Researcher: The target is Gp41 from Naesvirus, possibly just one domain of it: MSRFRTVEVAMKGSQRTDGQKCYAVCFAGNEPLEVRVKQPRGWYTLWLQGEPFKNRIAMDAIKAARAA

The starting binder is an antibody Fv: VH: QVQLQQPGAELVMPGASVKLSCKASGYTFTGYYIHWVKQRPGEGLEWIGEISFGSGKTNDNQKFKGKATLTVDKSSSTAYMQLSSLTSEDSAVYYCARSRPGISKSTPIEYWGQGTSVTVSS VL: DIQMTQSPSSLSASLGGKVTITCKASQDLRYRLAWYQHKPGKGPRLLIHYAAILEPGIPSRFSGSGSGRDYSFSISNLEPVDIATYYCLQSRTGFTFGAGTKLELK

Where is the site?

Modeller: It covers strand residues within F4–T6, C26–Q39 and W43–L48, plus nearby loops, though the starting antibody has no reliable placement. Every structure and outcome here is computed, and none is measured. Numbering is sequential along each chain, with H: for heavy, L: for light and no prefix for the target.

Researcher: What does L:R32E do in CDR-L1?

Modeller: It ranks worse than the start. The charge is reversed, but neither version docks convincingly, so no contact accounts for the drop.

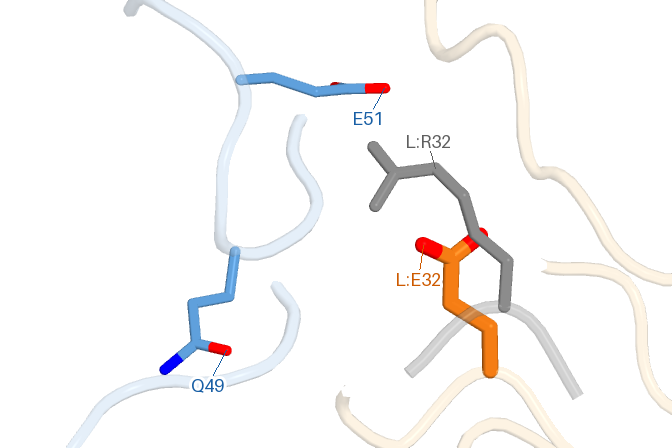
L:R32E near Q49 and E51, with the old side chain gray, the new one orange and target residues blue. Here and below, any dashes link polar atoms that lie close in one sampled model; the discussion ignores those that don't recur across predictions.

Researcher: And H:T107L, in CDR-H3?

Modeller: The ranking stays about level. Leucine replaces a small polar side chain with a larger hydrophobic one, and the pose remains uncertain.

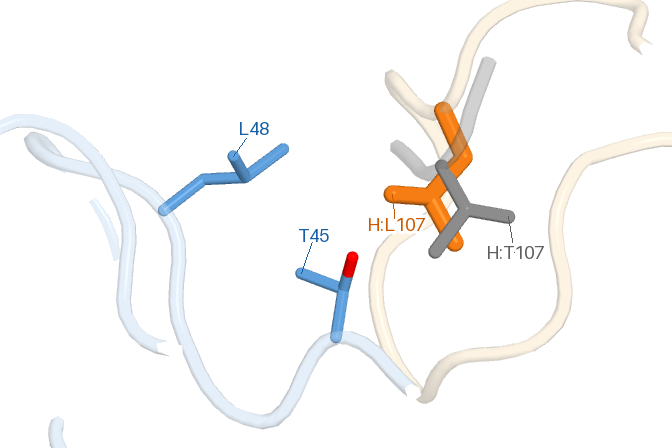
H:T107L near T45 and L48.

Researcher: What about H:G31D in CDR-H1?

Modeller: It performs much like the start in silico. Adding an acidic side chain leaves the placement unresolved.

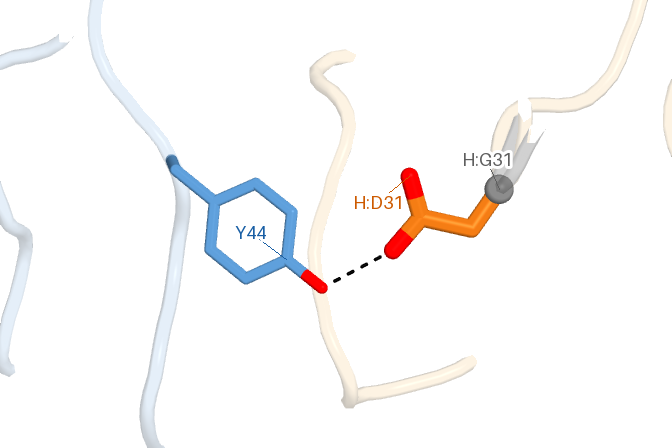
H:G31D near Y44.

Researcher: How does H:S104G fare in CDR-H3?

Modeller: The prediction hardly moves. Glycine removes a hydroxyl and allows more backbone freedom, with no dependable pose either way.

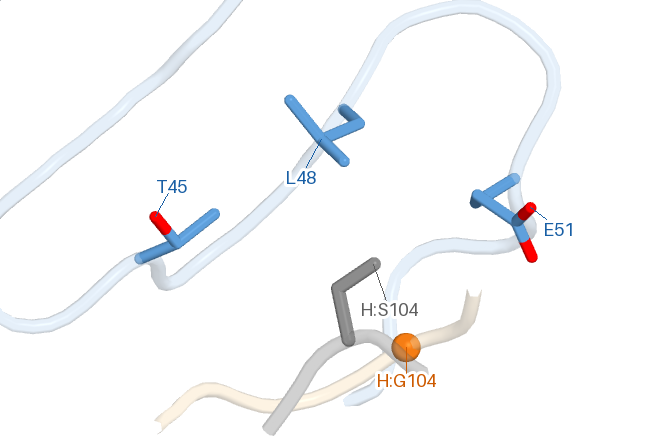
H:S104G near T45, L48 and E51.

Researcher: What happens with L:R32Y?

Modeller: It underperforms in silico. Like glutamate, tyrosine gives up the positive charge, which may matter, but there are no trustworthy contacts to check.

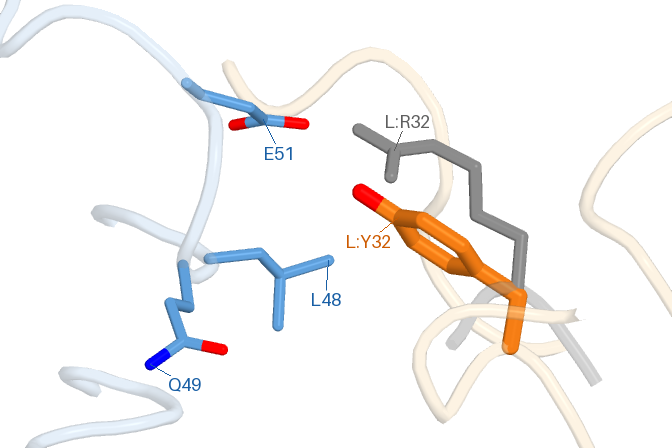
L:R32Y near L48, Q49 and E51.

Researcher: And H:S106Q in CDR-H3?

Modeller: It ranks about the same. The longer polar side chain does not settle the antibody's position.

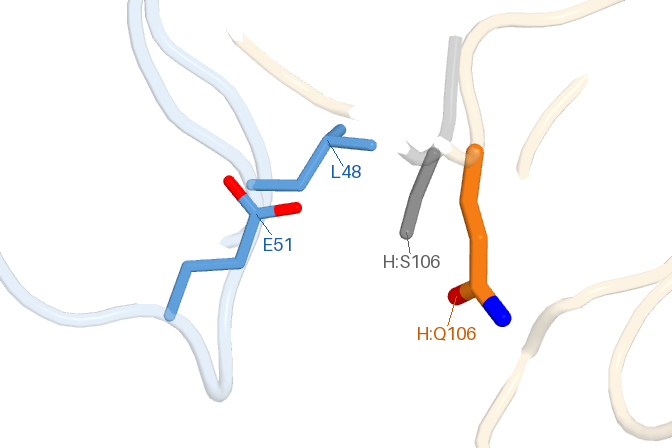
H:S106Q near L48 and E51.

Researcher: What about H:I103V, in the same loop?

Modeller: No real change is predicted. Valine is one carbon smaller, and with the docking still uncertain, this says little about the fit there.

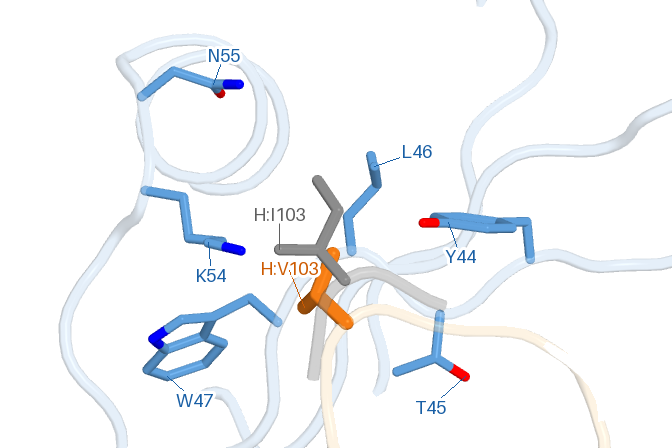
H:I103V near Y44, T45 and L46.

Researcher: How does the framework edit L:H49W do?

Modeller: It comes out behind in the prediction. Tryptophan is much bulkier than histidine, but without a credible pose, crowding is only a guess.

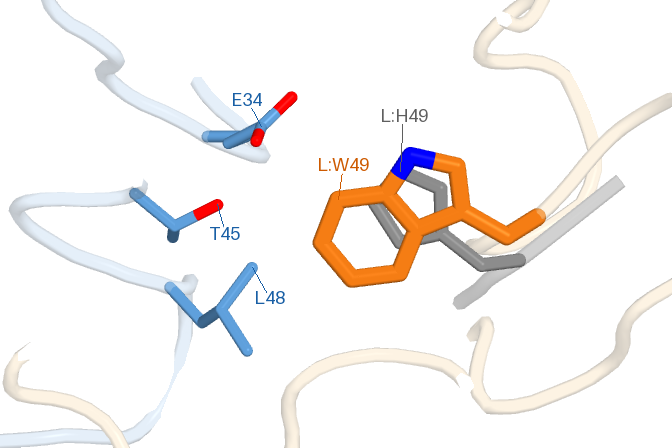
L:H49W near E34, T45 and L48.

Researcher: And H:P101L in CDR-H3?

Modeller: It ranks worse, so the start is still the current lead. Leucine lifts proline's backbone restraint, but neither complex is clear enough to reveal a cause.

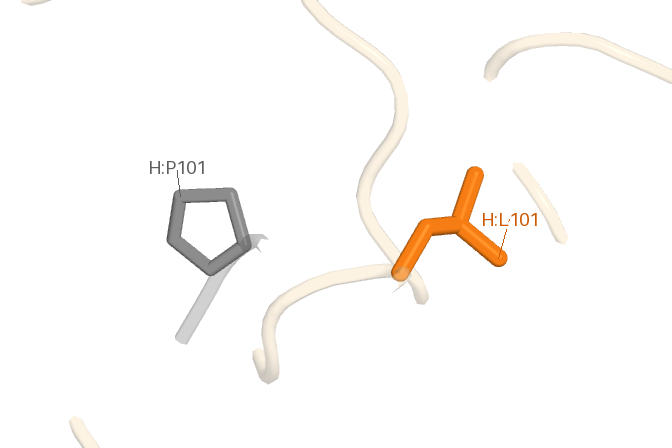
H:P101L, with the old binder laid onto the new pose and no target residue close enough to draw.

Researcher: What does L:I53F do in CDR-L2?

Modeller: It is predicted to boost binding greatly, and becomes the current lead. With isoleucine there was no reliable pose; now L:F53 lies against F4, R5, C26 and L33. A broad, flat ring plausibly suits this mostly hydrophobic patch, including the aliphatic stem of R5, and anchors the antibody.

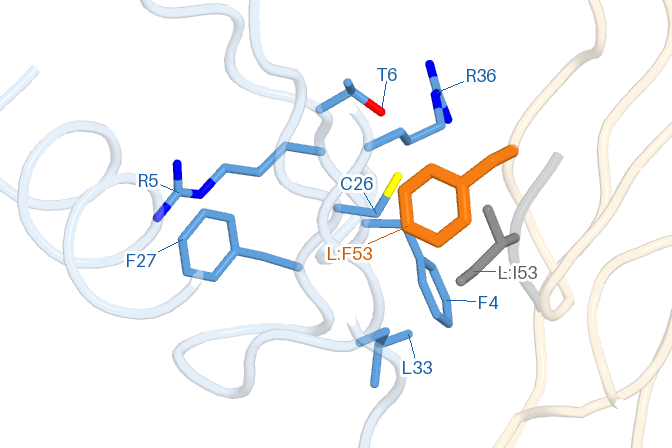
L:I53F near F4, R5, C26 and L33.

Researcher: What does H:T107L do on this background?

Modeller: It comes out ahead in the prediction and is carried forward. Threonine rests on T45 alone, while leucine also reaches L48. That added hydrophobic contact seems to outweigh losing the packing of H:R100 on W43 and the hydrogen bond from L:H49 to E34. The same edit was neutral earlier, perhaps because it needs a settled pose to help.

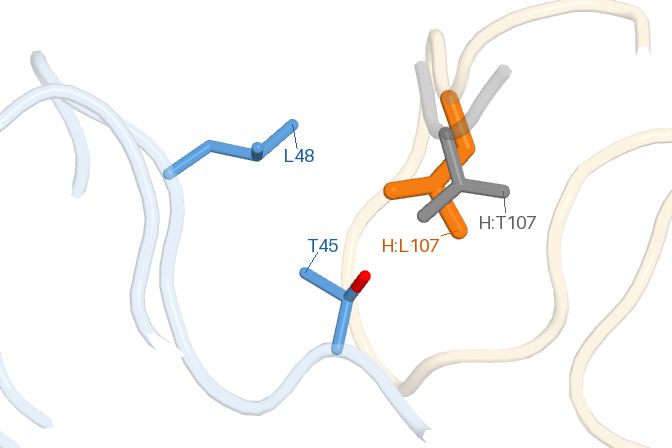
H:T107L near T45 and L48.

Researcher: And L:R32I?

Modeller: It underperforms the current lead in silico. Arginine donates a hydrogen bond to the backbone of Q49, whereas isoleucine only grazes that residue. Glutamate and tyrosine also fell behind, which suggests a preference for a long, positively charged donor.

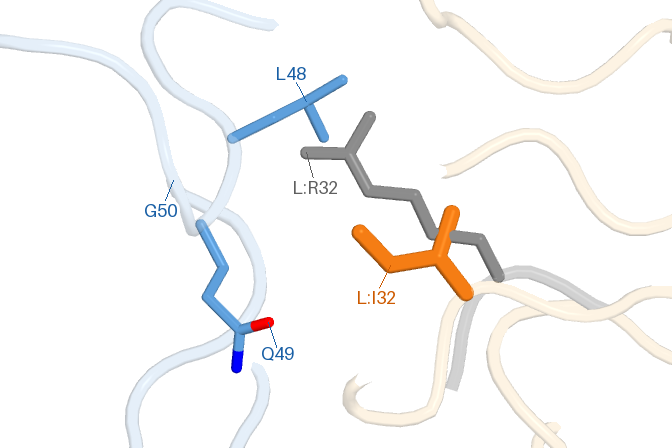
L:R32I near L48, Q49 and G50.

Researcher: How about L:H49Y?

Modeller: This ranks better and joins the current lead. Histidine only brushes E34, and tyrosine only brushes R36, so direct contact explains little. However, the neighbouring L:Y50 gains packing on C26 and a hydrogen bond to E34. Tyrosine may help position that neighbour in a way the larger tryptophan could not, although tryptophan was tried on a different background.

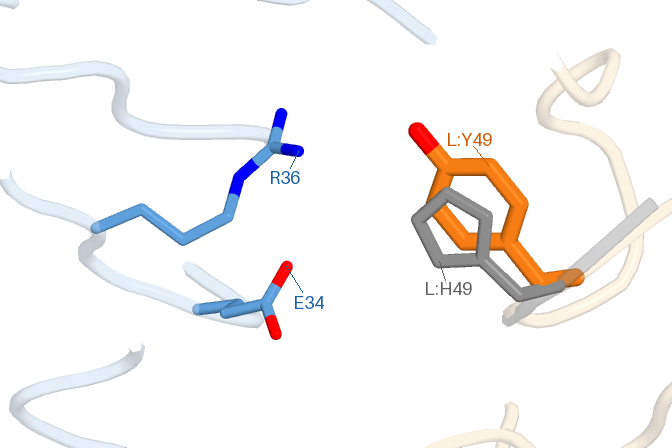
L:H49Y near E34 and R36.

Researcher: What happens with L:F53L?

Modeller: It is predicted to diminish binding sharply. Leucine keeps the contacts with F4 and C26 but misses R5. Elsewhere, L:R30 loses its salt bridge with E31 and its backbone hydrogen bond to Q49, and L:Y50 comes off C26. Since isoleucine also did poorly, the patch appears to need the ring's shape as well as its hydrophobicity.

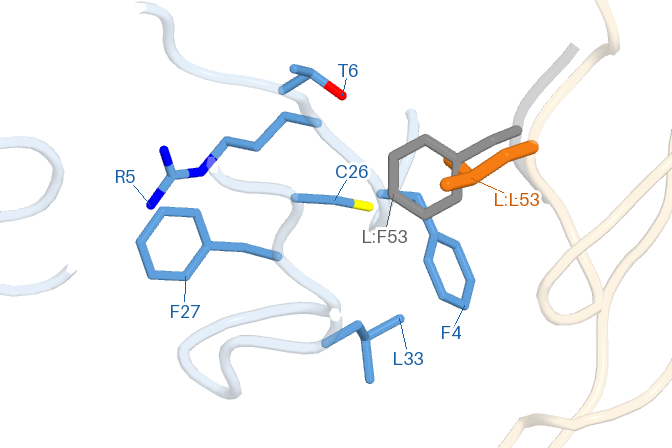
L:F53L near F4, R5 and C26.

Researcher: And H:R100I in CDR-H3?

Modeller: It comes out far behind in the prediction. Arginine forms a salt bridge with E34, despite lying near the like-charged R36; isoleucine makes only glancing contact with E34 and T45. H:P101 gains a backbone hydrogen bond to T45, but H:I103 leaves L46, L:R30 loses its backbone bond to Q49, and L:Y50 leaves C26. The salt bridge probably helps hold both chains in place.

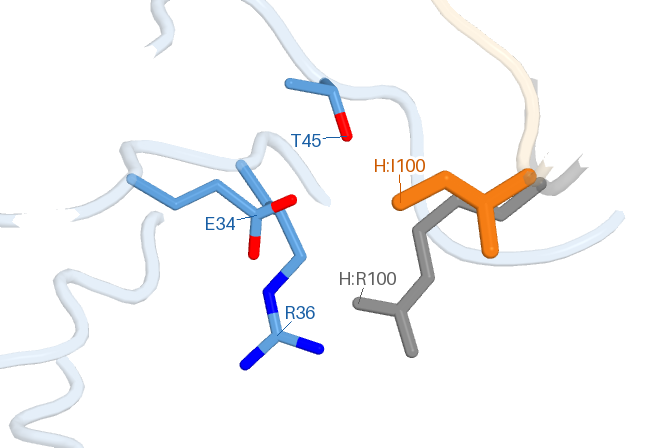
H:R100I near E34, R36 and T45.

Researcher: What about H:P101R?

Modeller: It ranks about level, and is not kept. Like proline, arginine packs on Y44 and pairs backbone to backbone with T45. It adds a hydrogen bond to Q39 and packing on R41, but brings its charge close to that of R41, while L:Y50 loses contact with C26. These effects may cancel.

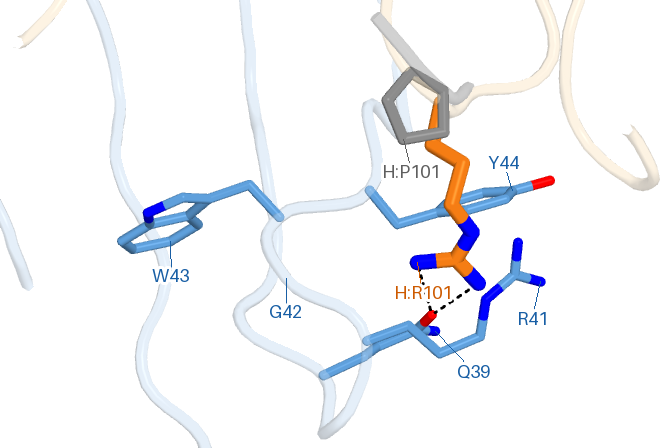
H:P101R near Q39, R41 and Y44.

Researcher: And H:P101V?

Modeller: The prediction is essentially unchanged, so proline stays. Valine preserves the Y44 packing and the backbone bond with T45, which may be what matters here, though leucine's setback on the starting design remains unexplained. L:Y50 again leaves C26, so that contact alone seems not to be decisive.

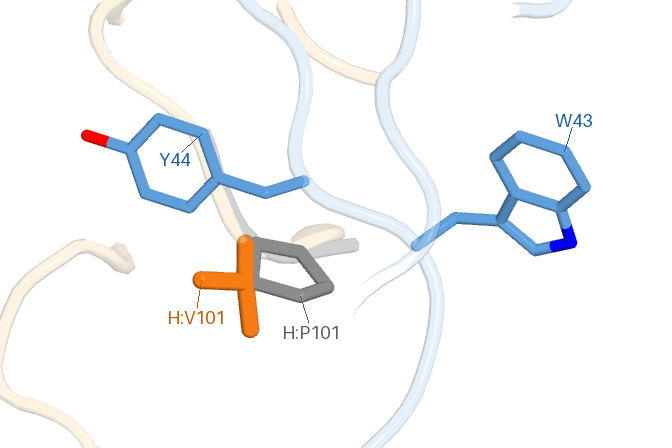
H:P101V near W43 and Y44.

Researcher: Which design is best overall?

Modeller: The one carrying H:T107L and L:H49Y/L:I53F. It ranks far better than the start, with moderate confidence in its predicted interface.

Its sequence is: VH: QVQLQQPGAELVMPGASVKLSCKASGYTFTGYYIHWVKQRPGEGLEWIGEISFGSGKTNDNQKFKGKATLTVDKSSSTAYMQLSSLTSEDSAVYYCARSRPGISKSLPIEYWGQGTSVTVSS VL: DIQMTQSPSSLSASLGGKVTITCKASQDLRYRLAWYQHKPGKGPRLLIYYAAFLEPGIPSRFSGSGSGRDYSFSISNLEPVDIATYYCLQSRTGFTFGAGTKLELK

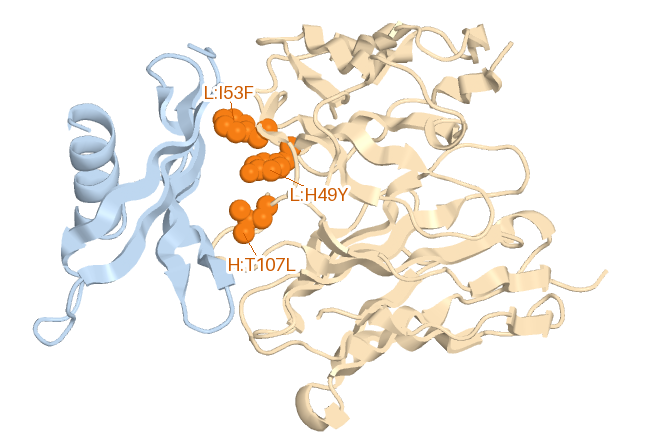
The whole final complex, with the target pale blue, the binder pale orange and side chains that differ from the start as orange spheres.

Researcher: What does this target want from a binder?

Modeller: The predictions favor an aromatic ring at L:53 against F4, R5 and C26, arginine at H:100 to pair with E34, and arginine at L:32 to reach the Q49 backbone. Leucine at H:107 adds cover for L48, and tyrosine at L:49 seems to help L:Y50 engage E34.

Other modelled contacts support these, though no trial establishes their individual worth. L:R30 pairs with E31, L:Y31 bonds to R3 and packs on F4, A28 and L33, and H:F29 rests on Q39 and Y44. H:S104 bonds to E51, and the backbones of H:P101 and H:I103 bond to that of T45. In the docked design, H:101 also tolerates valine or arginine.

The predictions argue against branched aliphatic residues at L:53, isoleucine at H:100, and glutamate, tyrosine or isoleucine at L:32. More tentatively, they disfavor tryptophan at L:49 and leucine at H:101, both tried only without a reliable pose.